# Fitting an antibody to a mixed surface on RelE

How do you cover a greasy patch without stranding the charges around it? That was the problem posed by this site on the addiction module toxin RelE from Candidatus Paceibacterota, where nonpolar side chains from helices and strands lay beside lysines and a glutamate.

The target sequence: MYAVKFTRSAKKSFSKIATREQKRIALAIEKLAQDPTIGKSLKGVLKNLWSLRIGAYRVIYQIVKKELVIMVFAVGHRREIYR

The starting antibody Fv: VH: QVQLVQSGAEVKKPGASVKVSCKASGYTFTSYFMSWVRQAPGQGLEWMGVIYPSGSTEYAQKLQGRVTMTTDTSTSTAYMELRSLRSDDTAVYYCARSGLQRLDVWGQGTTVTVSS VL: DIQMTQSPSSLSASVGDRVTITCRASEDVIFFLSWYQQKPGKAPKLLIYAFATLATGVPSRFSGSGSGTDFTLTISSLQPEDFATYYCQQLLKRATFGQGTKLEIK

Here is the predicted structure of the unmutated complex.
């Protein structure tokens, strides 16, 4: 199982999300820690990053396999997260 | 049936060390972290630290330098060693299976008494 | 380290009462908040994790709510077996426990 860490920006973004969606995202991150490859590998300028879908929301993360760490860079609505 | 079974009670003198073992069964040992928590008589729970499957550790700041947590994956056993014991280290010591967001399975506790 | 402050430190209540225990973190802990029940002479038992998710086998009268820094454990209808001490814990970094809330049943 991977440890999960959040950037300061990701923490701030998470705090603005409605409680119902926070609960769904929290449970999805539990599953991500057990298998970080359940997300989608990103391309282009976002290569080496991954995206996990939770309804209309996305978690953008990096897999640091050597350390067994997932670094969460962004959490937000799909229309806003890739800007 | 997930189970954590700890080693027996210990009586120590100040300045000594104690090493408590925690044998895990009923799950894939490397799929979880292991946390250690202690509780002095009449007091609340105090988090001591965690060991990750990678072998890296995080310790409570007040215990940094005095505590070492290790695992033996071949026997599914976690160890916590506390050095330079003082009377205020008298407590019940627990191991707990640690997920990302919870300590869901606890050992029975190991009483360590440090008396002068 | 992140300080976790519980309120109240103790309370007495009757069977059937609604009980609320609060936990305040000194900084934002996101969703990394769990609640435990401990009875005398026993190891703690997980009640709630991810601030609001009920652990397997825990009665539905227990619930968690809150966000960020302020969290609440609620027992909707107190039962005799709920006499215990309750702890919150943050698991974001160098996990720390609240000081505990002792619940006595009148």

Every structure and binding effect described here was computed, and none was measured. Antibody residues carry HC or LC for the heavy or light chain, each numbered sequentially, and residues without that prefix belong to RelE. Each mutant was built on the current lead and compared with it.

## The nonpolar patch and its rim

The first mutant combined HC F33E/S54G with LC F31Y, and the prediction was that, if tested, it would come out far behind the starting design. HC Phe33 had covered Met1, Tyr2 and Ala3, HC Ser54 had touched Leu68, and LC Phe31 had nestled among Phe6, Phe14, Ala26 and Ile29. The mutant could not be placed reliably. Adding a charge and a hydroxyl at largely nonpolar contacts may have hurt, but no single mutation could be blamed.

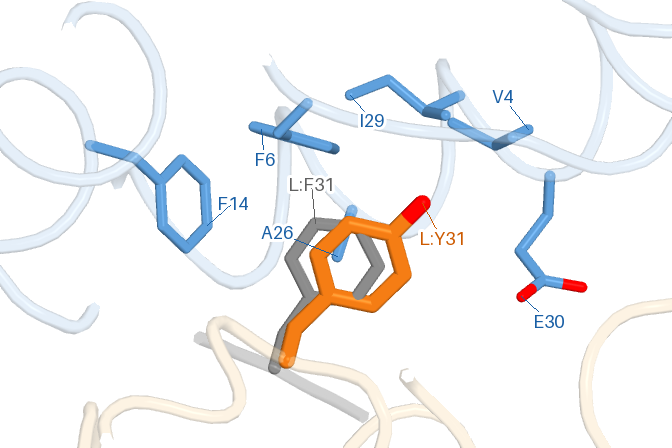
LC F31Y, with the old side chain in gray, the new one in orange, and target residues including Phe6, Phe14 and Ile29 in blue. Here and below, any dashes link polar atoms that lie close in one sampled model; some don't hold up in repeat predictions, and the text doesn't count them.

Modeling suggested that, upon LC F51E, the binder lost much of its affinity. The ring, in CDR-L2, had rested against Thr19, Gln22 and Lys23. You might expect glutamate to pair with that lysine, but no trustworthy complex emerged. This helical stretch probably needed a broad packing surface more than a countercharge.

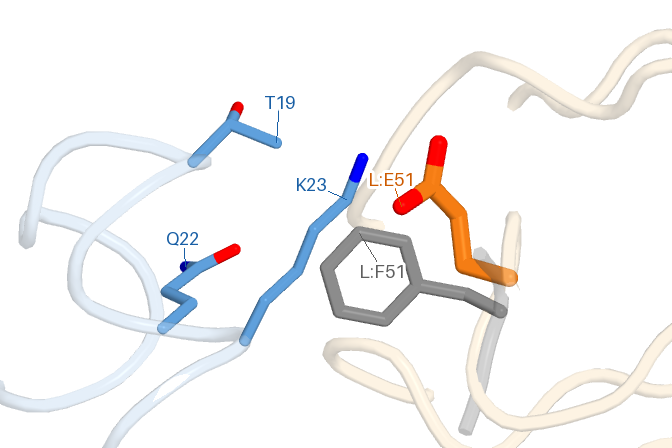
LC F51E beside Thr19, Gln22 and Lys23.

## Around the N-terminal strand

The binder was next altered by HC L100V, and its predicted grip tightened. In CDR-H3, leucine had contacted Val4 and Ile29. The shorter valine met Ala33 instead, while HC Tyr32 gained contact with Met1. Perhaps the smaller side chain let the heavy chain settle more comfortably. This mutant became the current lead.

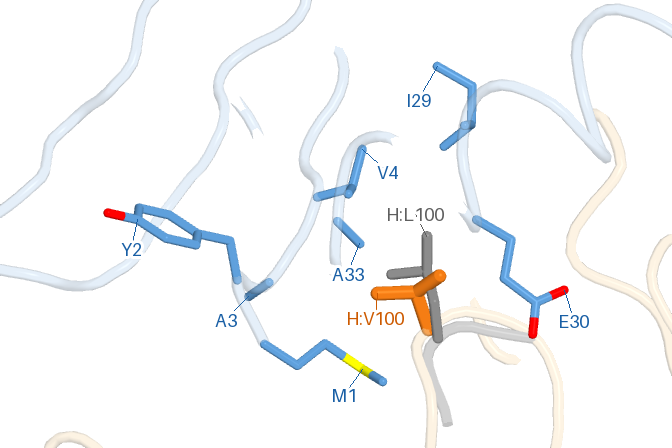
HC L100V amid target residues including Val4, Ile29 and Ala33.

Checked in silico, HC F33L looked like a downgrade. Phenylalanine in CDR-H1 had spanned Met1, Tyr2 and Ala3, whereas leucine reached only Met1. Being greasy was apparently not enough without the breadth of the ring, so phenylalanine stayed.

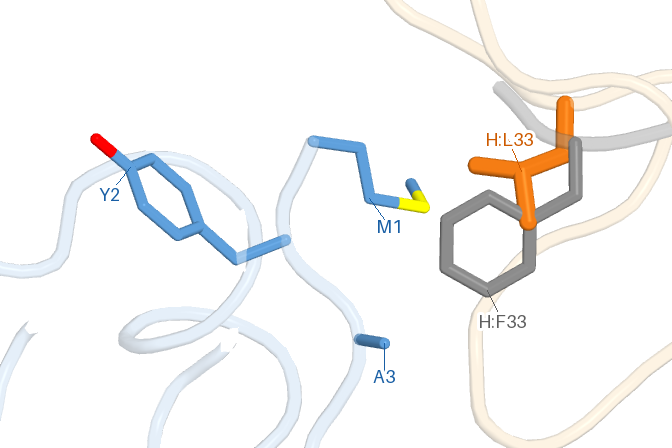
HC F33L beside Met1, Tyr2 and Ala3.

## The edges of the site

Basically, HC Y52F with LC D28T/F51Y pushed predicted binding downward. HC Phe52 still lay against Ala3, but LC Thr28 lost the backbone hydrogen bond to Lys11. LC Tyr51 bonded to the backbone of Thr19 while giving up Gln22 and Lys23, and LC Ala52 also left Lys23. New contacts from HC Val100 and HC Gln101 to Glu30 seemingly did not repay those losses, and the set was dropped.

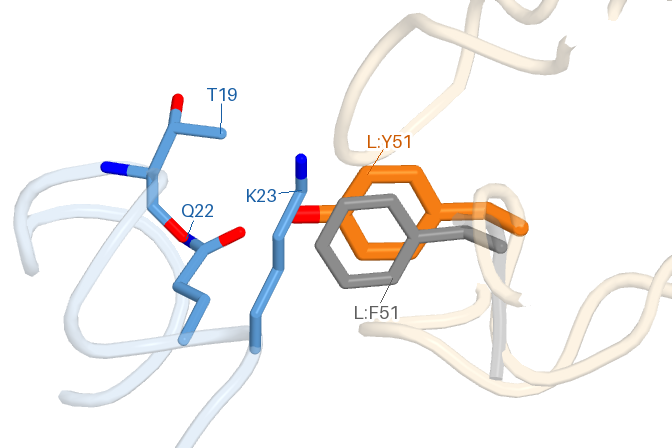
LC F51Y with Thr19, Gln22 and Lys23.

If HC T30Y were tested, it was expected to come out about level with the current lead. Threonine at this CDR-H1 position only grazed Met1, and so did tyrosine. The larger ring apparently found nothing to hold, and it was not kept.

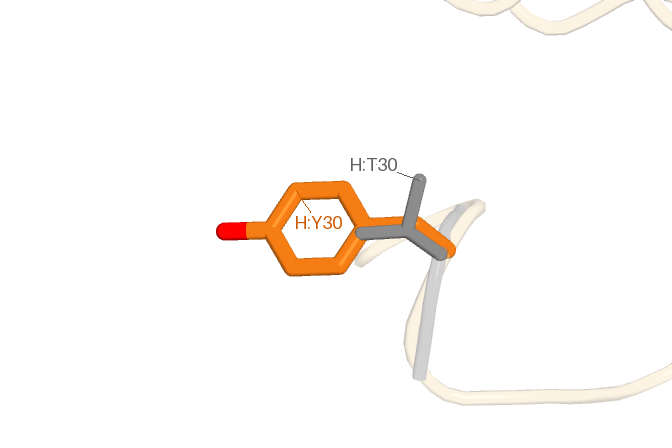
HC T30Y, with no target residue near enough to be drawn.

With HC P53S, the modeling indicated a gain in affinity. Proline in CDR-H2 had merely brushed Met1 and Leu68, but serine formed a hydrogen bond to the backbone of Met1. The backbone of HC Ser31 also bonded to Gln34, although HC Tyr32 let go of Met1. A small polar residue plausibly suited the exposed main chain at the target's terminus. This became the current lead, carrying HC L100V along.

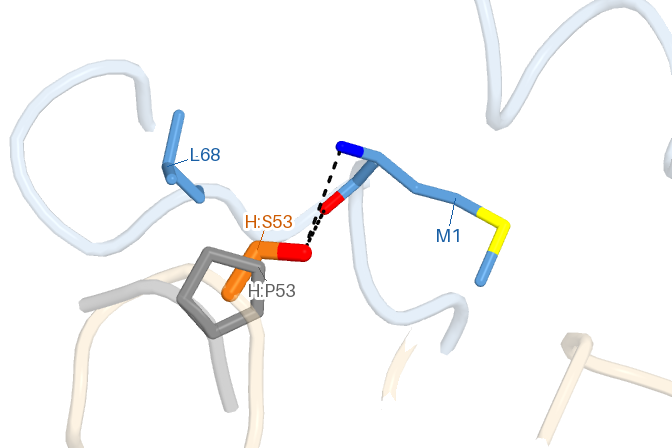
HC P53S near Met1 and Leu68.

The binder was then changed by LC L92W, which left its computed grip about as it was. Tryptophan in CDR-L3 kept leucine's contact with Lys11 and added Phe6, while LC Thr53 reached Leu27. The contacts did not explain why this extra packing brought no benefit. Leucine stayed.

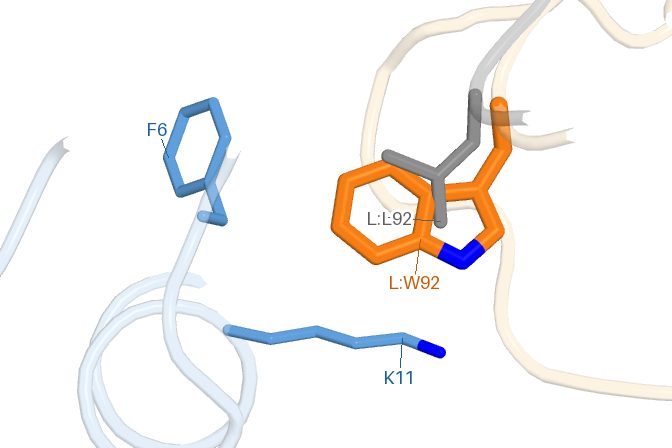
LC L92W beside Phe6 and Lys11.

Run through the calculation, HC F33M looked like a severe downgrade. Where the ring had covered Met1 through Ala3, methionine scarcely reached Met1. The hydrogen bonds from HC Ser31 and HC Ser53 disappeared, as did the contact between LC Leu92 and Lys11, despite fresh packing elsewhere on Met1, Val4 and Leu27. Together with the leucine result, this suggested that a flat, rigid ring helped seat the heavy chain. The current lead stood.

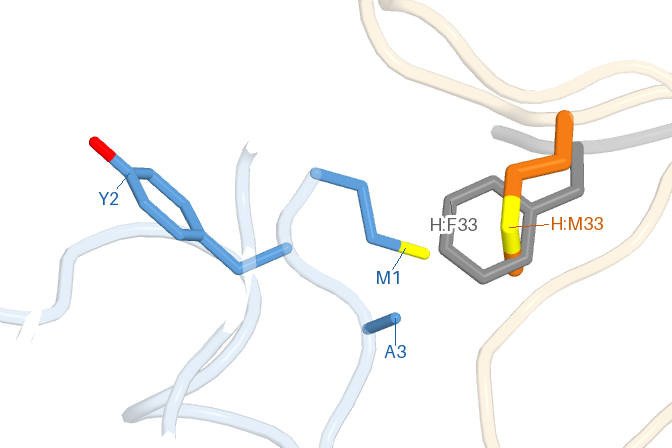
HC F33M with Met1, Tyr2 and Ala3.

## The helical face

In short, HC R102S with LC D28R/A52G drove predicted binding sharply downward. HC Arg102 had formed a salt bridge with Glu30, and serine found no lasting partner. LC Arg28 leaned on Ser15 but lost the backbone bond to Lys11, and a salt bridge from LC Glu27 to that lysine also vanished. LC Gly52 hardly reached Lys23, which alanine had contacted. Lost charge pairing was a likely cause, though the mutations were never separated. None was kept.

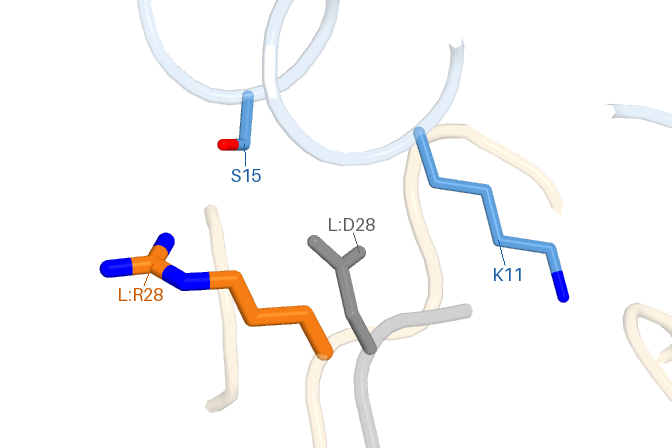
LC D28R near Lys11 and Ser15.

Put to the test, LC D28Y/I30L/L92Y was expected to finish ahead of the current lead. In CDR-L1, LC Tyr28 preserved the backbone bond to Lys11 and added packing against Lys11 and Ser15. LC Leu30 held Phe6, Lys11 and Phe14 as isoleucine had, LC Tyr92 stayed on Lys11, and LC Thr53 picked up Leu27. Aromatic rings can lie well along a lysine's hydrocarbon stem, which may have helped, but the credit belonged to the set. All three were carried forward.

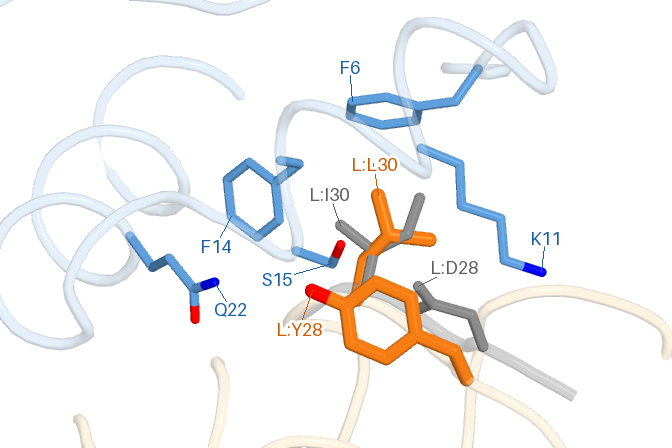
LC D28Y/I30L with Phe6, Lys11, Phe14, Ser15 and Gln22.

Modeling suggested that LC F31W cost the binder affinity. Tryptophan in CDR-L1 retained Phe6, Phe14, Ala26 and Ile29 and even reached Ile25. CDR-H3 gained packing on Ala26 and Glu30, while LC Thr53 lost Leu27. The contacts alone gave no clear reason, though the bulkier ring may have fitted awkwardly. The mutation was set aside.

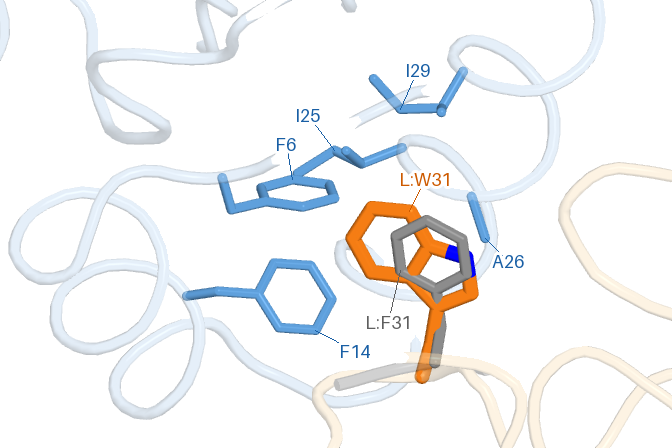
LC F31W among Phe6, Phe14, Ile25, Ala26 and Ile29.

The same position was altered by LC F31V, and the modeled grip loosened. Valine touched Phe14 and Gln22 but gave up Phe6, Ala26 and Ile29. LC Phe51 lost Gln22 and LC Thr53 lost Leu27, although CDR-H3 again gained packing. Valine was presumably too small for this pocket, and phenylalanine remained.

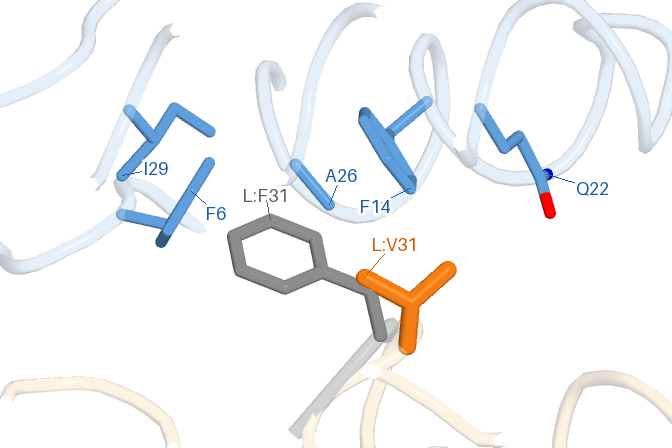
LC F31V among Phe6, Phe14, Gln22, Ala26 and Ile29.

Examined in silico, HC Q101R looked like a major downgrade. Glutamine in CDR-H3 had hydrogen-bonded to the backbone of Ala26, whereas arginine bonded to that of Val4. HC Val100 gained Glu30, and LC Phe51 lost Gln22. No salt bridge from the new arginine to nearby Glu30 appeared, so its charge may have entered the interface uncompensated. Glutamine was retained.

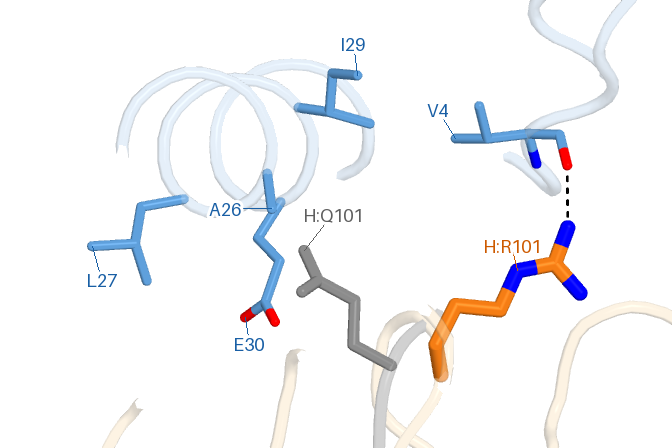
HC Q101R with target residues including Val4, Ala26 and Glu30.

Put simply, LC L30R sent predicted binding steeply downward. Leucine had sat against Phe6, Lys11 and Phe14, and with arginine no dependable binding arrangement was found. A positive charge probably fitted poorly in a greasy spot beside a lysine. The current lead was unchanged.

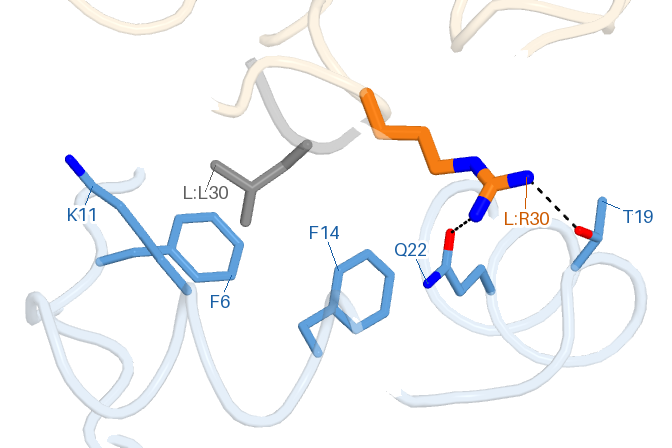
LC L30R with target residues including Phe6, Lys11 and Phe14.

## The whole interface

The best design combined HC P53S/L100V with LC D28Y/I30L/L92Y. It was predicted to bind far better than the starting antibody, and its interface was modeled with confidence.

Its sequence: VH: QVQLVQSGAEVKKPGASVKVSCKASGYTFTSYFMSWVRQAPGQGLEWMGVIYSSGSTEYAQKLQGRVTMTTDTSTSTAYMELRSLRSDDTAVYYCARSGVQRLDVWGQGTTVTVSS VL: DIQMTQSPSSLSASVGDRVTITCRASEYVLFFLSWYQQKPGKAPKLLIYAFATLATGVPSRFSGSGSGTDFTLTISSLQPEDFATYYCQQLYKRATFGQGTKLEIK

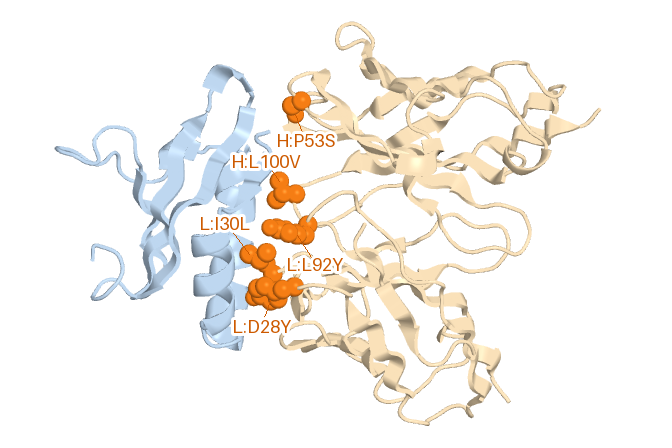
The final complex, with RelE in pale blue, the antibody in pale orange, and side chains that differ from the start as orange spheres.

So what did this target want? At the patch around Phe6 and Phe14, the predictions favored an aliphatic residue at LC 30 and phenylalanine at LC 31, ahead of both tryptophan and valine. They favored keeping LC Phe51 against the helix bearing Lys23, and they accepted tyrosines at LC 28 and LC 92 around Lys11 as part of a beneficial set.

Toward the N-terminus, they favored the ring of HC Phe33, a small hydrogen-bonding residue at HC 53, and compact valine at HC 100. The polar links that appeared worth preserving were HC Gln101 to the Ala26 backbone, HC Arg102 to Glu30, and both LC Glu27 and the LC 28 backbone to Lys11.

The predictions argued against putting charges at packing positions, swapping HC Gln101 for arginine, or replacing the key rings with aliphatic side chains. Extra bulk alone was no reliable gain. They favored nonpolar side chains sized to their sites, with the surrounding charges and backbone groups given partners.